The target is a CAP-Gly domain-containing protein, possibly a single domain of it: MYMWLLLQVLNKVLQVGDRCEVRVRGATARRGVVSFKGETKFREGIWIGITYDLPVGKNDGAVAGERYFQCADKHGGFVRPVDVETGDFPPLEDDMDEI

The starting design is a 91-residue minibinder: MTEAFRKFVEAMLRFLEENVGKGVSREQFLEALERYYEKYGRGNLSHNPERYVKATREEAEEAEGDFNETVYMFIPFFRELLRMAEESEEI

The site has three parts. The target's N-terminal helix presents L5, L6, V9, V13 and the charged K12 to binder helices 3 and 4. A target strand, V84 to T86, offers hydrogen bonds to the start of helix 3. The binder's C-terminal tail lies among target F42, W47 and V63, near the basic R30 and R43. All structures and changes in binding described here are computed, not measured.

## Design 1: S46Y+R51L+E58K

For the S46Y+R51L+E58K variant, predicted affinity falls relative to the starting design. Binder Y46 loses serine's hydrogen bond to target E85. L51 still touches target V13 but cannot reproduce arginine's hydrogen bonds to the V13 backbone and T86. K58 puts a positive charge beside target K12, whose salt bridges to binder positions 58 and 62 disappear. Any of these polar losses could contribute.

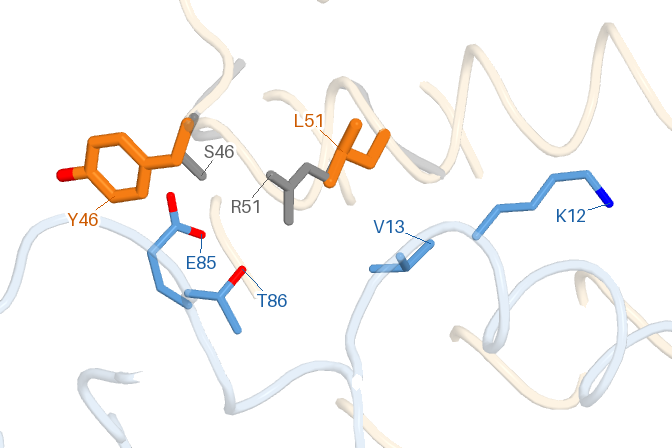
R51L and S46Y near target V13, E85 and T86, with old side chains gray, new ones orange and target residues blue. The close-ups each come from a single predicted structure, whose polar contacts are dashed; the text goes by what most predictions agree on, which may be fewer bonds.

## Design 2: S46N+M84E+E90Q

In the presence of S46N+M84E+E90Q, predicted binding appears diminished. Binder N46 only grazes target E85. In helix 4, E84 keeps methionine's contact with target R80 but leaves the nonpolar P81 and V82. In the tail, Q90 trades the salt bridge with target R30 for a hydrogen bond and loses target Y52 and V79. The three effects cannot be separated here.

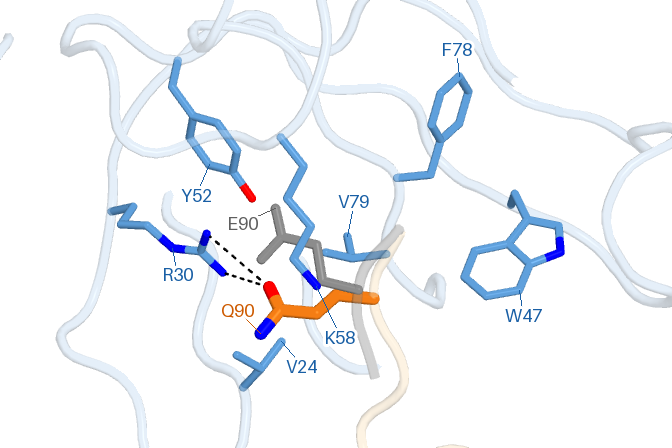
E90Q among target R30, Y52, K58 and V79.

## Design 3: R51K+E59A+E89K

The R51K+E59A+E89K variant is predicted to bind the target worse. Binder K51 retains target V13 and T86 but loses the hydrogen bond to the V13 backbone, and A59 gives up a salt bridge to target K12. The tail's E89, which pairs with target R43 and rests against W47, becomes a lysine close to that arginine, where repulsion is likely.

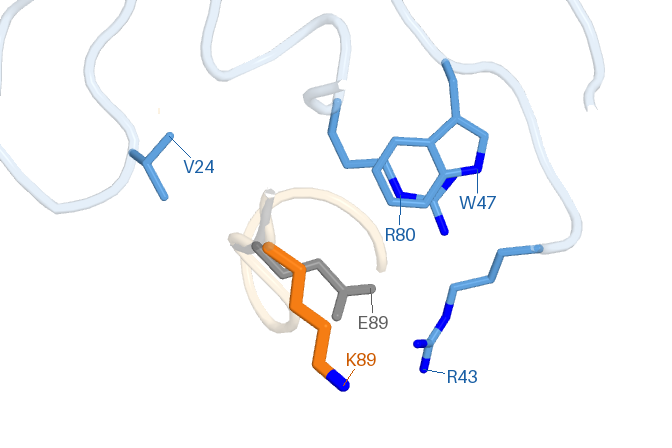
E89K beside target R43 and W47.

## Design 4: R51K+E59A+N68Q

For R51K+E59A+N68Q, predicted affinity stays level. Binder K51 now bonds to the target V13 backbone, A59 again lacks the K12 salt bridge, and position 68 has no lasting target contact in either form. Since the two mutations shared with design 3 are tolerated here, E89K is the likeliest cause of that earlier decline.

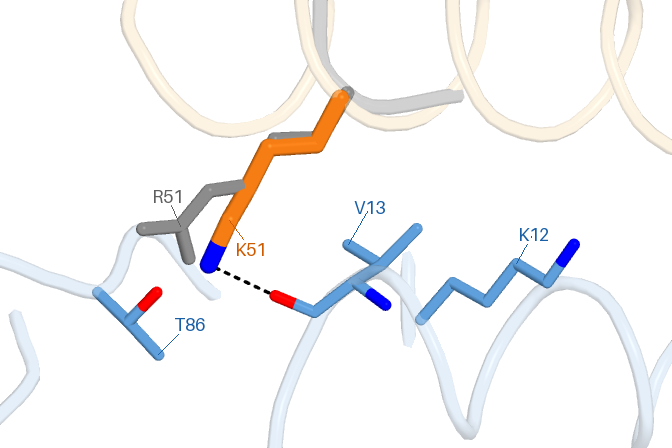
R51K near target K12, V13 and T86.

## Design 5: S46T

With S46T, modelled binding appears unaffected. Threonine keeps a short hydroxyl-bearing side chain in this binder loop and preserves the hydrogen bond to target E85, which tyrosine and asparagine do not. The starting sequence remains the working design.

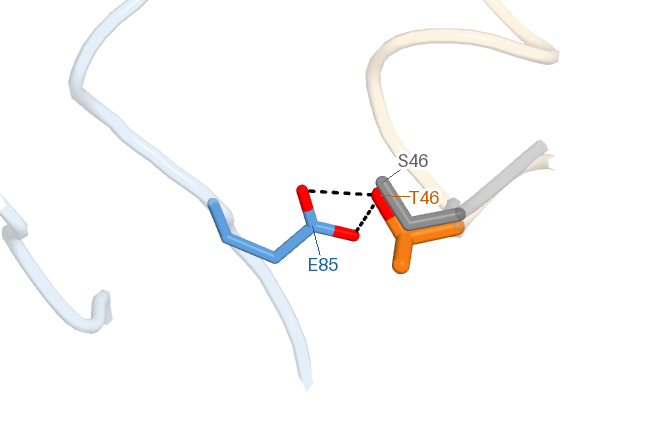
S46T beside target E85.

## Design 6: R14K+F77V+E89I

The R14K+F77V+E89I variant is predicted to bind better, and it becomes the working design. Binder position 14 makes no steady target contact. The smaller V77 keeps target L5 and L6 and exchanges V9 for Y2, while binder L81 gains target V82. I89 gives up the salt bridge but lies against target R43 and W47, plausibly because an indole ring and arginine's aliphatic stem suit a nonpolar neighbor. No mutation can be credited individually.

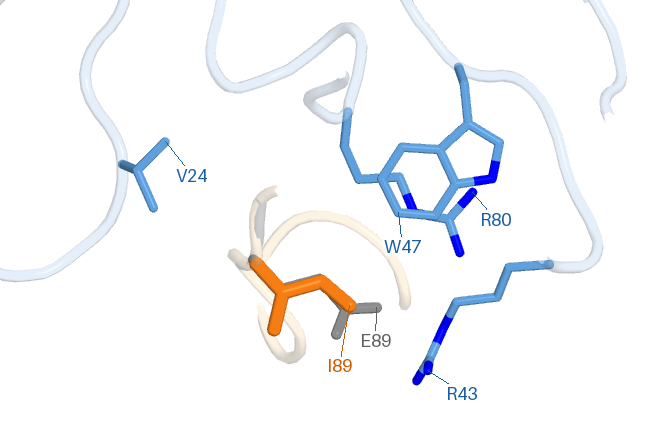
E89I beside target R43 and W47.

## Design 7: V77L

For V77L, predicted affinity stays level with the working design. Leucine loses target Y2 but still covers L5 and L6. This hydrophobic patch seems to accept either aliphatic side chain, and valine is retained.

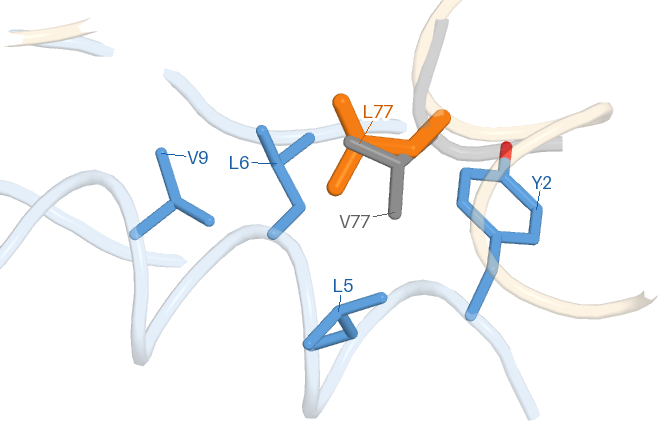
V77L against target Y2, L5, L6 and V9.

## Design 8: N48H+R51W+M73F

In the presence of N48H+R51W+M73F, predicted binding appears greatly diminished. Binder N48 is the hub of a hydrogen-bond network with target V84, E85 and T86. Histidine shifts toward V82, keeping V84 but losing E85 and T86. W51 forfeits arginine's bonds to T86 and scarcely reaches V13, while F73 keeps target M1 but loses L5. The disrupted strand network is a plausible main cause, although no mutation is tested alone.

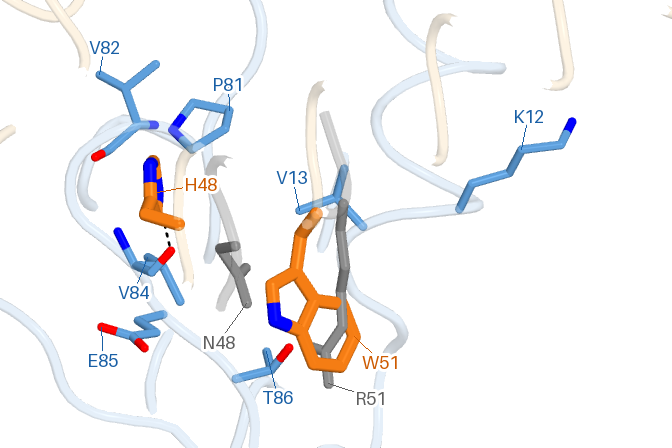
N48H and R51W near target V13, V82, V84, E85 and T86.

## Design 9: M1S+E59T+I89Y

The M1S+E59T+I89Y variant is expected to bind worse. Serine removes binder M1's contact with target V82, and T59 replaces the salt bridge to target K12 with a hydrogen bond. Y89 keeps target R43 and W47 and adds a hydrogen bond to R43. Elsewhere, binder S46 and H47 both lose their bonds to target E85, which may outweigh the gain in the tail.

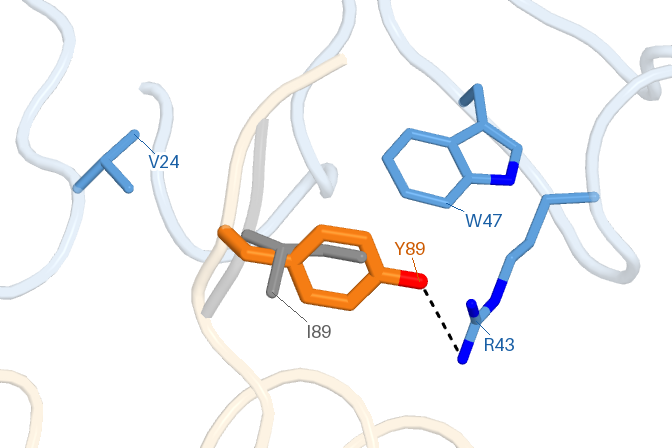
I89Y beside target R43 and W47.

## Design 10: S46T+E59N+E90L

For S46T+E59N+E90L, predicted affinity falls. Binder T46 holds target E85, but N59 loses Q8 and K12. L90 exchanges the polar bonds with target R30 and Y52 for contact with V24, and binder A85 and E86 lose backbone hydrogen bonds to target R25. As S46T alone is neutral in design 5, suspicion rests on the other two mutations.

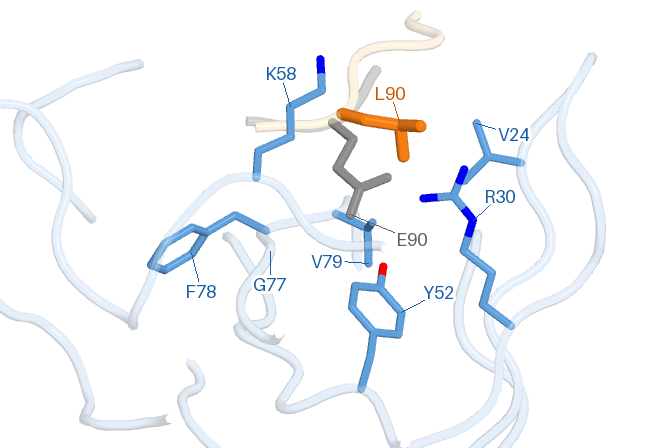
E90L among target V24, R30, Y52 and K58.

## Design 11: P76G

With P76G, predicted binding appears enhanced, and the mutation joins the working design. Glycine has little contact with target Y2, which proline touches, but binder M73 now reaches that ring. Proline lacks the amide hydrogen needed for regular helical bonding, so its removal may let helix 4 settle better against the target.

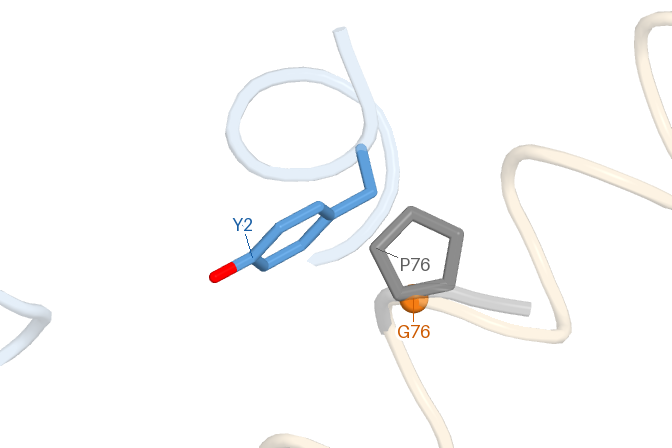
P76G beside target Y2.

## Design 12: E90A

The E90A variant is predicted to bind about the same. Alanine loses the salt bridge to target R30, the hydrogen bond to target Y52 and the nearby packing, keeping only its backbone bond to K58. A well-connected side chain can thus be dispensable, and loss of this salt bridge alone is unlikely to explain designs 2 and 10.

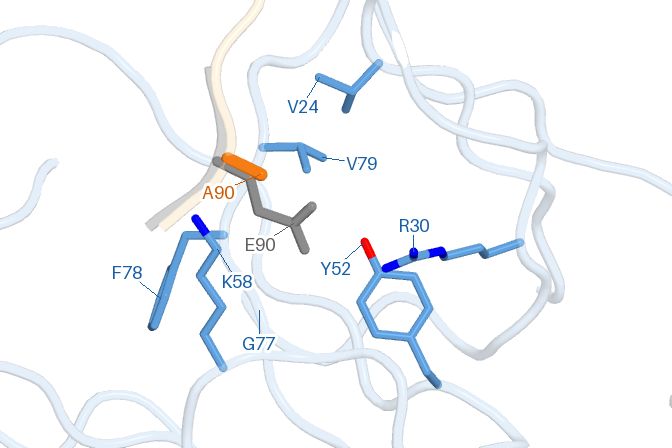
E90A near target R30, Y52, K58 and V79.

## Design 13: K7R+Y52F+M84L

For K7R+Y52F+M84L, predicted affinity stays level. Binder position 7 remains out of steady contact. F52 keeps target V9 and V13 but loses L10, and L84 keeps target R80 but loses P81 and V82. Both swaps preserve nonpolar character, and the binder's tyrosine hydroxyl seems unnecessary.

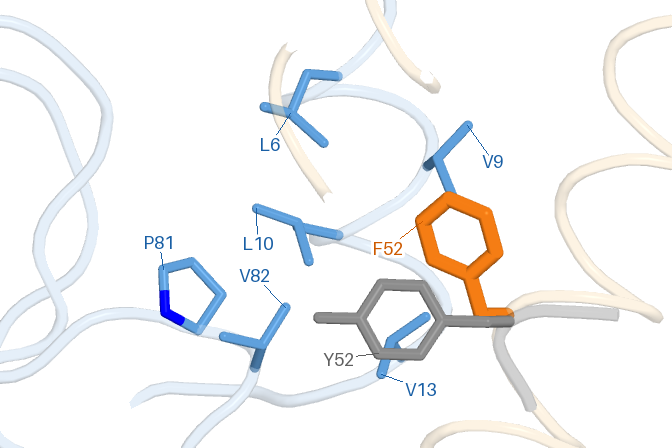
Binder Y52F against target V9, L10 and V13.

## Design 14: H47Q+R51K+F74Y

In the presence of H47Q+R51K+F74Y, modelled binding appears diminished. Binder Q47 keeps the backbone bond to target E85, and Y74 still meets L5. K51 bonds to target T86 but leaves V13, while binder N48 loses V13 and part of its network with E85 and T86. R51K is tolerated in design 4, so the loosening around N48 may reflect the combination.

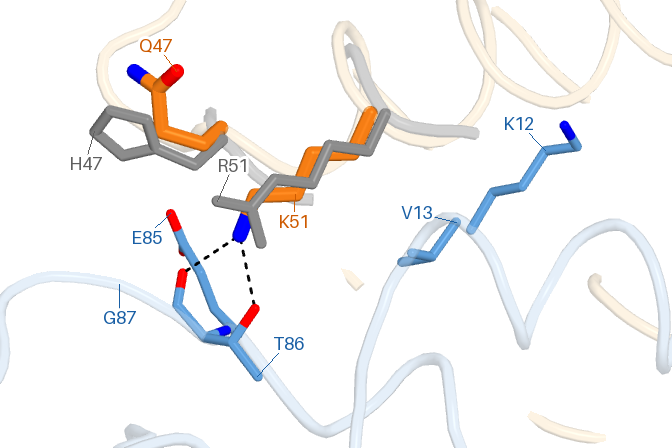
R51K and H47Q near target V13, E85 and T86.

## Design 15: G76M

The G76M variant is expected to bind about the same. Methionine restores contact with target Y2, while a few contacts elsewhere lapse, including binder M73's with target L5. That such different residues perform alike suggests the gain in design 11 comes from removing proline. Glycine stays.

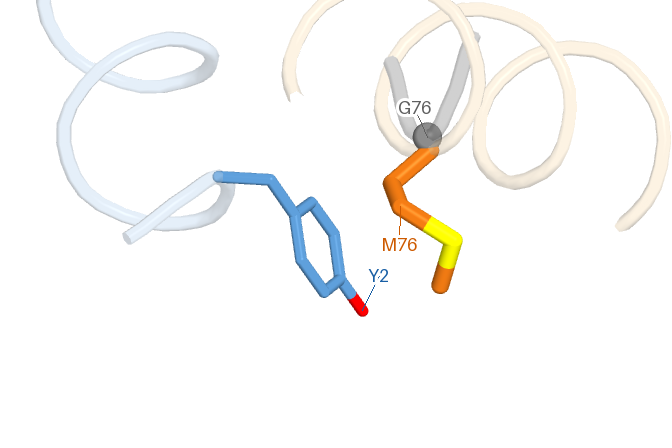
G76M beside target Y2.

## Design 16: M73Q

For M73Q, predicted affinity stays level. Glutamine keeps target Y2 but loses M1 and L5. This end of the target helix apparently tolerates a polar neighbor, and methionine's wider contact seems to add little.

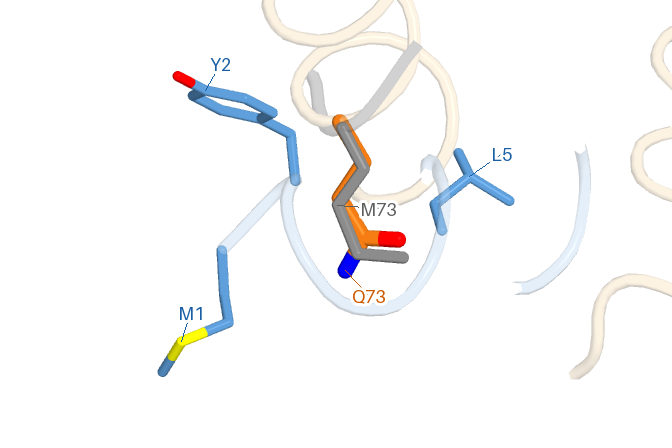
M73Q near target M1, Y2 and L5.

## Design 17: H47F+A55Y+E59Q

With H47F+A55Y+E59Q, predicted binding appears diminished. Binder F47 loses the backbone bond to target E85. The bulky Y55 touches target K12 but no longer V9, suggesting that alanine lets the helices approach more closely. Both Q59 and binder E62 lack their former salt bridges to K12. Design 4 tolerates losing the bridge from position 59, so that alone is an unlikely explanation.

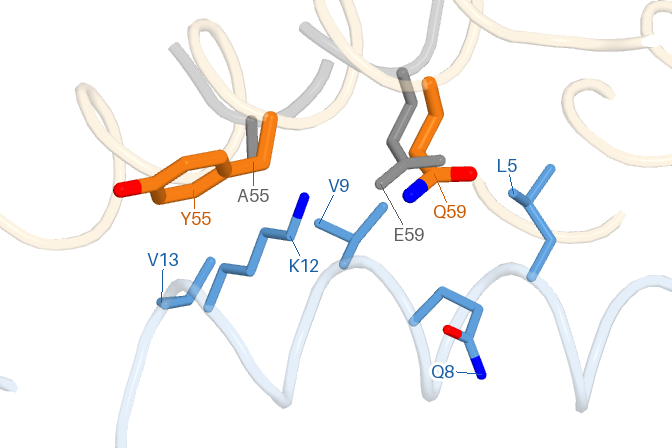
E59Q and A55Y along target L5, V9 and K12.

## Design 18: N44R+S46T+P49G

The N44R+S46T+P49G variant is predicted to bind better, and all three mutations are kept. Binder T46 now nestles against target E85 as well as hydrogen bonding to it, and binder M1 gains a backbone bond with target V82. Neither R44 nor G49 holds a target contact. Since S46T alone is neutral in design 5, replacing the proline beside N48 may help, but the contacts do not settle the cause.

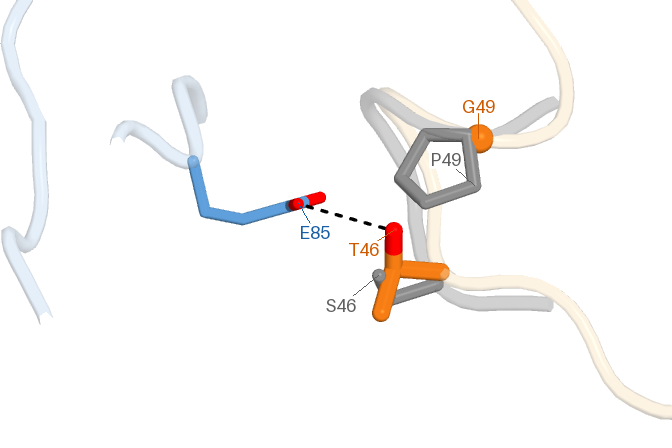
S46T and P49G near target E85.

## What the target wants

Design 18 is the best overall. It carries R14K+N44R+S46T+P49G+P76G+F77V+E89I and is predicted to bind far better than the start, with a confidently modelled interface.

Its sequence is: MTEAFRKFVEAMLKFLEENVGKGVSREQFLEALERYYEKYGRGRLTHNGERYVKATREEAEEAEGDFNETVYMFIGVFRELLRMAEESIEI

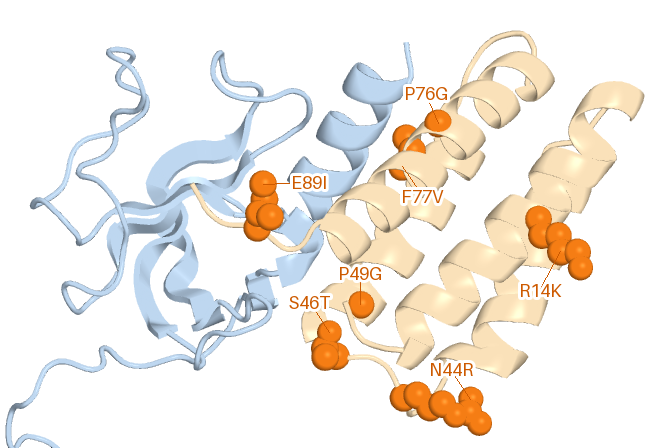
The final complex, with the target pale blue, the binder pale orange and side chains that differ from the start as orange spheres.

Along the target strand, the predictions favor precise polar partners: serine or threonine at binder position 46, the backbone bond from 47, asparagine at 48, and arginine at 51, where lysine is sometimes tolerated. Designs that bring large rings into this region all fare worse, though always with several mutations at once.

Against the target helix, they favor nonpolar contact: an aromatic residue at binder position 52, alanine at 55, and valine or leucine at 77. Acidic residues at 58 and 62 complement target K12, while the one at 59 appears expendable. Position 73 accepts glutamine, and 76 does better without proline.

In the tail, binder I91 stays among target F42, W47 and V63 but is never varied, so its importance is untested. Position 90 tolerates alanine, and the favored designs place isoleucine at 89. The predictions argue against positive charge facing target R43 or K12, and above all against disturbing the hydrogen bonds around binder N48 and R51.